A tryptophan on a β-strand lay at the centre of the binding site on this target, a DUF4265 domain-containing protein from Gammaproteobacteria. Its partner was an 83-residue minibinder. All structures and outcomes here were computed, not measured, and real binding may differ.

Target: MSKIFQRGDYVAIHENPVWRDESDFIIRAYLEENKGRNEWEQLWAKRLDDRRFSLCCIPFFAYNLALGDEVETDGSYVVEGVVRPSGQFTFRIWFGESTRPESKGDVVRQLEAIGASLEWSSDNLLAVSAKGAAQTKEVADYLYSRQNAGDLIYETGRQ

Starting binder: MSKIEKLIEEAKKEGFSEKEIEILKSFLKGKERKEFARFLKSFIKNYPKESSGSSTGKKFSSFFSSKGLKLLKQLQKELEELQ

Co-folded model of the target and the binder:
Amino acid sequence: MSKIFQRGDYVAIHENPVWRDESDFIIRAYLEENKGRNEWEQLWAKRLDDRRFSLCCIPFFAYNLALGDEVETDGSYVVEGVVRPSGQFTFRIWFGESTRPESKGDVVRQLEAIGASLEWSSDNLLAVSAKGAAQTKEVADYLYSRQNAGDLIYETGRQ
Amino acid sequence: MSKIEKLIEEAKKEGFSEKEIEILKSFLKGKERKEFARFLKSFIKNYPKESSGSSTGKKFSSFFSSKGLKLLKQLQKELEELQ
Repeated sequence: MSKIFQRGDYVAIHENPVWRDESDFIIRAYLEENKGRNEWEQLWAKRLDDRRFSLCCIPFFAYNLALGDEVETDGSYVVEGVVRPSGQFTFRIWFGESTRPESKGDVVRQLEAIGASLEWSSDNLLAVSAKGAAQTKEVADYLYSRQNAGDLIYETGRQ
Repeated sequence: MSKIEKLIEEAKKEGFSEKEIEILKSFLKGKERKEFARFLKSFIKNYPKESSGSSTGKKFSSFFSSKGLKLLKQLQKELEELQ
């Protein structure tokens, strides 16, 4: 196996990272401490040097990270910060459990038509990466209209 | 009636749409309860930004009202206690 897996208490993993074929390493992002235990998101990455990596998945919960960002890690491969932003912008969408598959399909088709990259965390949590200002605006406008109609909730994963 | 069911009843009174209520109800399913709680925590954390409440040209959903956020915070707490 060419990937290095860090053992940890991961609350989020990426079974189908958008850039799977480019990934050769696994790093992690700290999320929070919960009842005395640290919680982590497992991230697929391409190794650039000893402590530098390019993200190959769309973060589901980690903040201020995006697909393609170059990040620096510590010796345990925990992300410490972005050293070179990719220009990608992260959205996360939550659908209700009663949301019809047709409605989810419509959202997926529209986001793909805009040109965004998509990654499912679960049946109802969808991560989205938009590239550049124009595509980011198109995605934001579309998601805002669907949220106002009550079809979904979204957030941007940024402070 | 459970605390969560009472919160959902309060949301109906505060003007959440039928679709918005269905999204809130999704936390009742144990399979995705933890993931939804984590998402909701992130959603609430990002809302208080000053620019997100702009009054010019924007339609404001029930989720962005001060009462909506209060209900979501209470819901998020109840979900964490059930874990």

That tryptophan, W94, met S26 from the binder's helix 2 and E32, E35, F36 and F39 from its helix 3. Each round altered the parent, the best design up to that point. Replacements always refer to the binder.

## Round 1: K41H

With K41H, computed binding went down sharply. The lysine in helix 3 had formed a salt bridge with target E32, and the variant could not be placed reliably. Histidine, shorter and mostly uncharged, probably could not maintain that pairing.

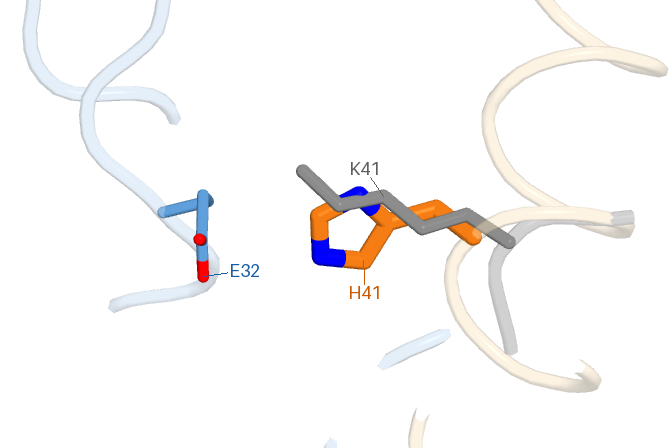
K41H beside target E32, with the old side chain gray, the new one orange and the target blue. These views use one predicted model apiece and draw its polar contacts as dashes; the text counts only contacts that most of the models share.

## Round 2: F39L, F43I, K59R

Together, F39L, F43I and K59R were predicted to impair binding. In helix 3, F39 had nestled among target R92, I93, W94, L125 and I153 to E155, with F43 against Y154 and E155. Loop residue K59 only grazed the target. No dependable pose emerged. Smaller aliphatic side chains may have underfilled the space, though no single replacement could be blamed.

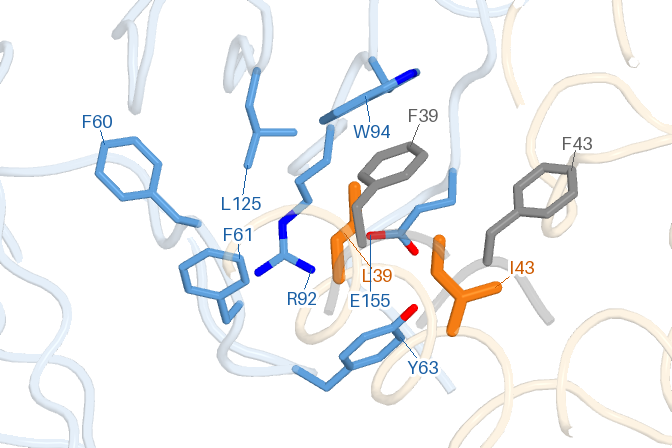
F39L and F43I near target R92, W94, L125 and E155.

## Round 3: F39Y

Predicted affinity was lower for F39Y alone, and its position on the target was uncertain. Tyrosine kept the ring and added only a hydroxyl, which suggests that the pocket beside target W94 lacked room or a partner for a polar group.

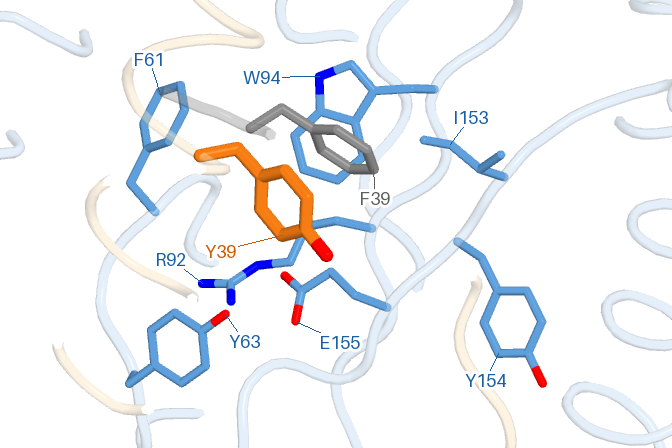
F39Y among target R92, W94, I153, Y154 and E155.

## Round 4: E22R, F43L, F63S

The predicted effect of E22R, F43L and F63S was negative. In helix 2, R22 hydrogen-bonded to target T99 where glutamate had bonded to S98. L43 kept target E155 but lost Y154, and S63, in a loop, gave up I153. Binder K19 also lost its salt bridge with target D151. New hydrogen bonds apparently did not make up for these losses.

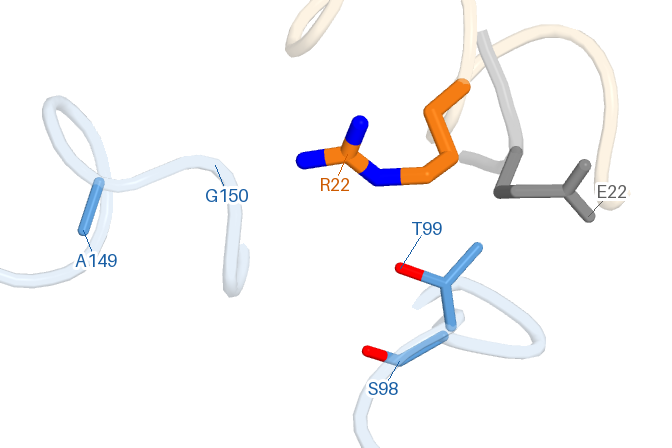
E22R near target S98 and T99.

## Round 5: S26Y, F36M, S42V

Computed binding went down with S26Y, F36M and S42V. The bulky Y26 traded serine's hydrogen bond to target W94 for bonds to the backbone of G96 and D151. M36 still touched W94, while V42 lay against target F61 and Y63 without the earlier backbone hydrogen bond. The binder shifted, perhaps to accommodate the tyrosine, and K19 parted from target D151.

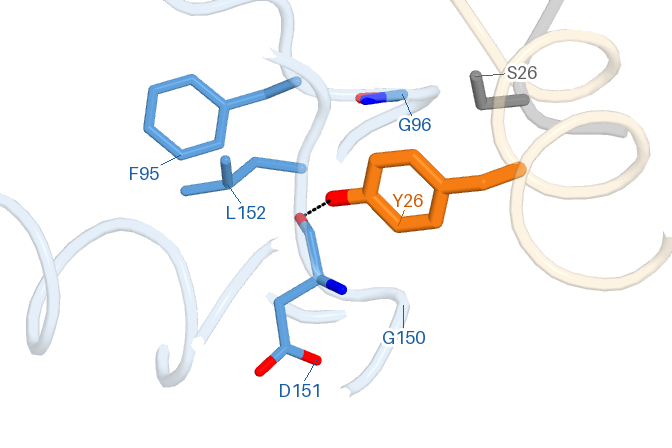
S26Y near target F95, G96 and D151, with the old binder laid onto the new pose.

## Round 6: K19L, E20R, K49M

K19L, E20R and K49M gave lower predicted affinity and no trustworthy pose. In the parent, K19 had paired with target D151, E20 had brushed G150, and K49 had rested on Q159. Leucine cannot form a salt bridge, a plausible but unisolated cause.

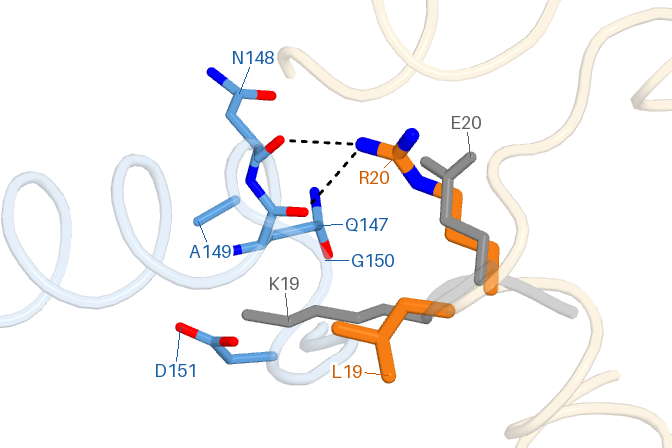
K19L and E20R near target G150 and D151.

## Round 7: S2E, S26E, E50Y

S2E, S26E and E50Y were predicted to impair binding severely, leaving the pose unresolved. Of the original residues, only S26 had held the target steadily, bonding to W94 and touching E97. A longer, negatively charged side chain beside that glutamate may have been repelled.

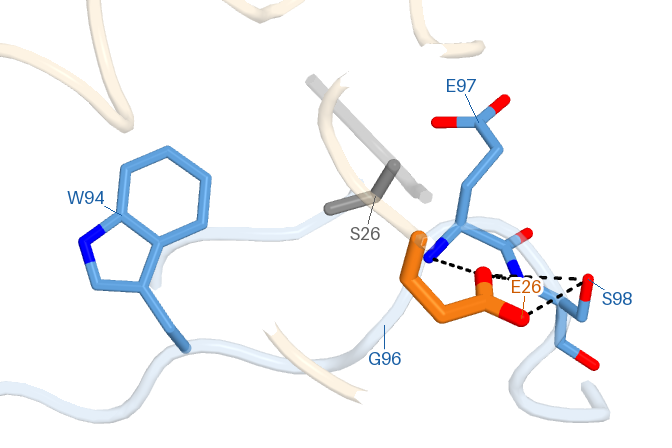
S26E near target W94 and E97.

## Round 8: S42N

With S42N, computed binding went up. Like serine, asparagine touched target Y63 and kept a backbone hydrogen bond to it. The longer amide also reached the backbone of F61 with a hydrogen bond and lay against E155, which likely explains the gain. This variant became the parent.

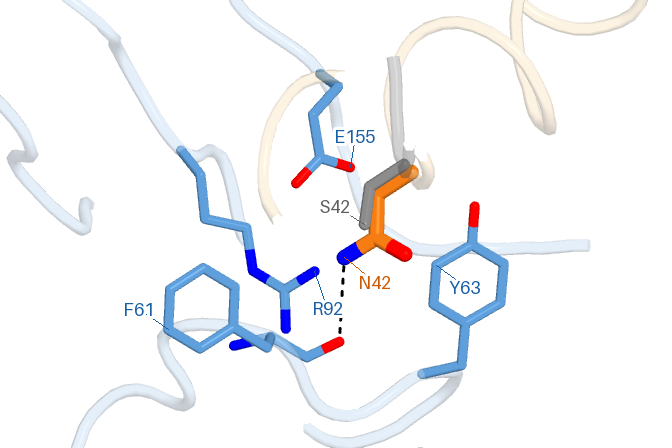
S42N among target F61, Y63 and E155.

## Round 9: N42Y, F60Y, F64K

Predicted affinity was higher with N42Y, F60Y and F64K, and all were carried forward. Y42 gave up asparagine's hydrogen bonds and settled against the aromatic target residues F61 and Y63. Loop residues 60 and 64 only skimmed the target, before and after. Elsewhere, binder K19 gained a hydrogen bond to the backbone of target A149. Ring packing may have helped, but the contributions could not be separated.

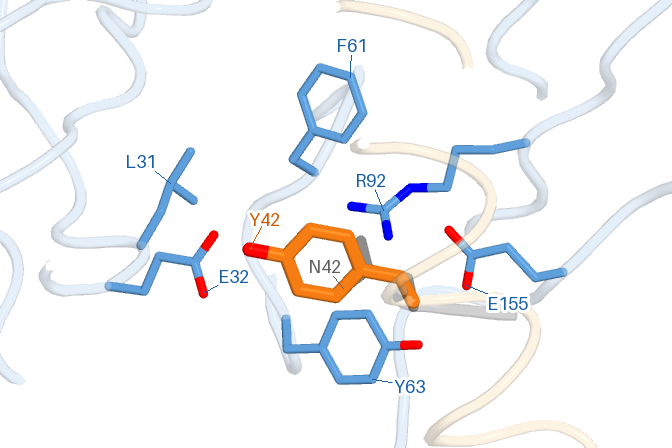
N42Y beside target F61 and Y63.

## Round 10: S26E, Y42S, Y47F

The predicted effect of S26E, Y42S and Y47F was strongly negative, with no reliable placement. The binder gave up the serine that bonded to target W94 and the ring that covered F61 and Y63; Y47 had made no lasting contact. Serine at 42 had been compatible with the starting pose, so suspicion fell on S26E, shared with round 7 but never tested alone.

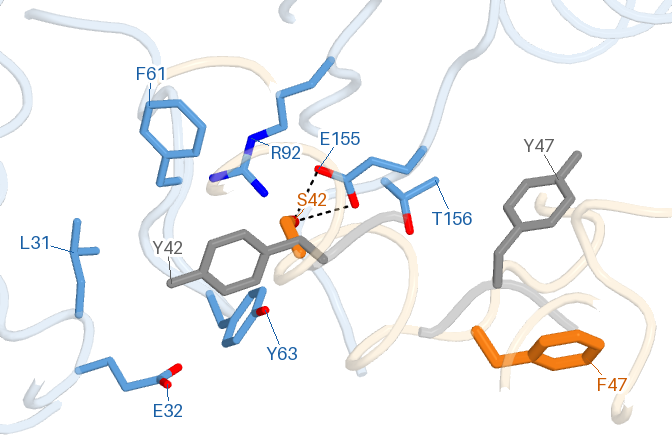
Y42S and Y47F near target F61, Y63 and E155.

## Round 11: E20R, I23H, E32L

E20R, I23H and E32L were predicted to impair binding. R20 reached target Q147, and H23 kept L152 and I153 but exchanged G96 for G150. Binder L32 removed a like-charge pairing with target E97, yet lost the hydrogen bond to N124 and contact with W94. The binder moved and K19 left target D151, which may have outweighed the electrostatic relief.

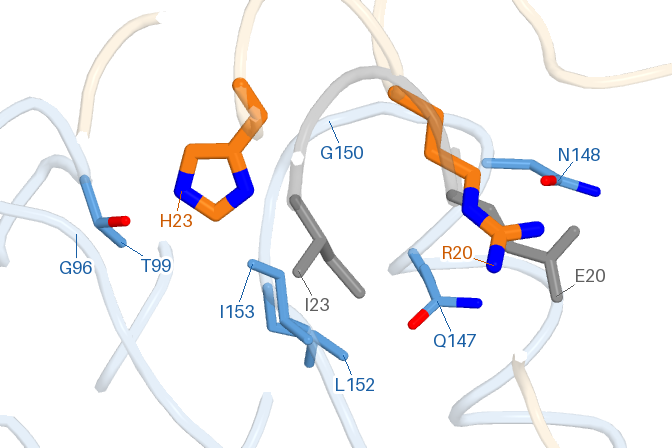
I23H and E20R near target Q147, G150, L152 and I153, with the old binder laid onto the new pose.

## Round 12: N46V, K59F, E81K

Computed binding went down with N46V, K59F and E81K. In helix 3, V46 touched target Y63 and Q159 but could not retain asparagine's hydrogen bond to Y63. F59 made only glancing contacts, and position 81 made no steady ones. The pose shifted, breaking the links from binder S26 to target W94 and from K19 to D151, a likely cost.

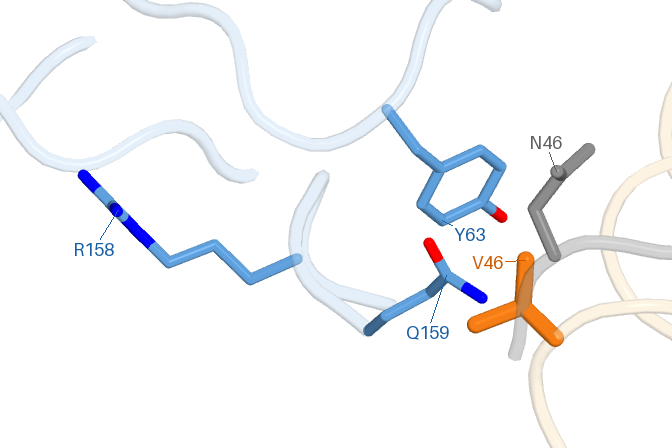
N46V near target Y63 and Q159, with the old binder laid onto the new pose.

## Round 13: N46E

N46E left predicted affinity essentially unchanged, and the parent was kept. The glutamate left target Y63 and hydrogen-bonded to the side chain and backbone of T156, but came close to the like-charged E155. Gains and penalties presumably cancelled.

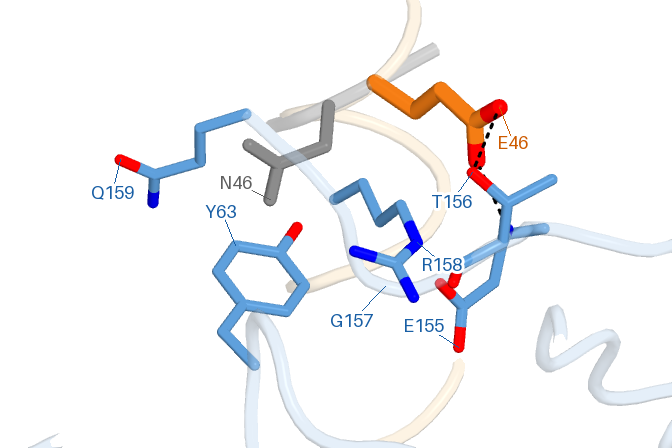
N46E near target Y63, E155 and T156.

## Round 14: R38T

Predicted affinity was far lower with R38T. The arginine in helix 3 had stretched over target V11 and F61 and formed a salt bridge with E39. The short, neutral threonine kept only F61. Binder K41 picked up a salt bridge with target E39, but this seemingly could not replace arginine's combination of reach and charge.

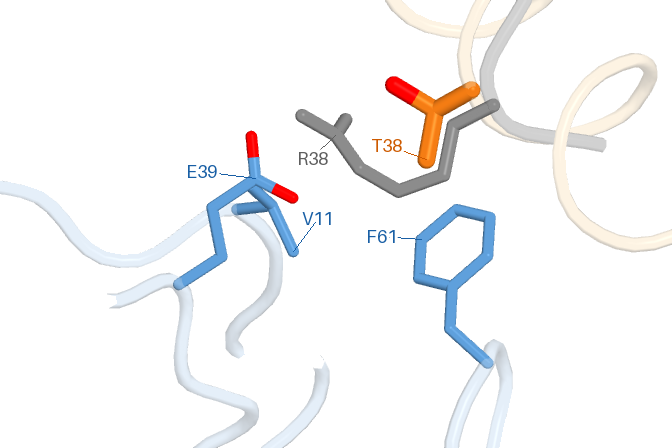
R38T near target V11, E39 and F61.

## Round 15: E14I, E22N, Y42N

E14I, E22N and Y42N were predicted to improve binding and were kept. Position 14, in helix 1, made no stable contact either way. N22 still touched target S98, without the hydrogen bond. N42 again bonded to the backbone of target F61 and touched Y63 and E155, while binder N46 gained hydrogen bonds to T156. This polar network may have helped, but asparagine and tyrosine at 42 were never compared in isolation.

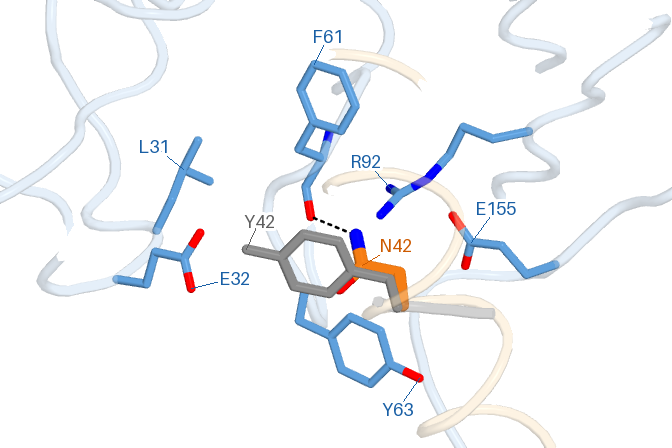
Y42N among target F61, Y63 and E155.

## The final design and its site

Round 15 gave the best design, with a confidently modelled interface and far higher predicted affinity than the start. It carried E14I, E22N, S42N, F60Y and F64K.

Final binder: MSKIEKLIEEAKKIGFSEKEINILKSFLKGKERKEFARFLKNFIKNYPKESSGSSTGKKYSSFKSSKGLKLLKQLQKELEELQ

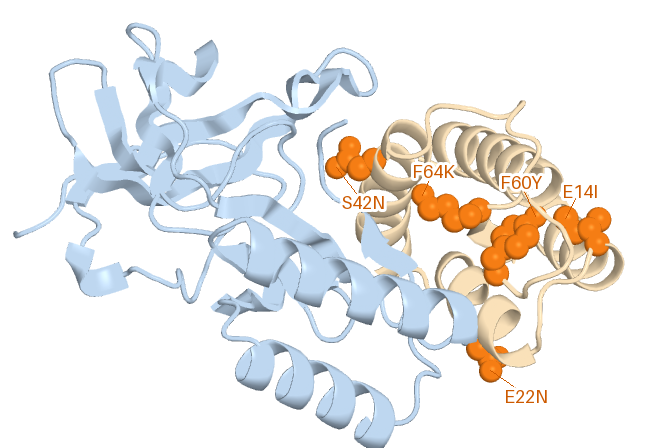
The final complex, with the target pale blue, the binder pale orange and side chains that differ from the start as orange spheres.

The predictions favored an interface carried by helix 3, with phenylalanine at 39 beside target W94 and long, positive side chains at 38 and 41 facing target E39 and E32. Asparagine suited position 42 next to target F61 and Y63, where tyrosine also appeared acceptable. Position 46 took either asparagine or glutamate, both able to bond to target T156.

Evidence from combined replacements further favored a small hydrogen-bonding residue at 26 for target W94, lysine at 19 for D151, and hydrophobic residues at 23, 43 and 63 around I153. The changes to avoid were shortening and neutralizing R38 or K41, adding a hydroxyl to F39 and, less certainly, placing bulk or negative charge at 26.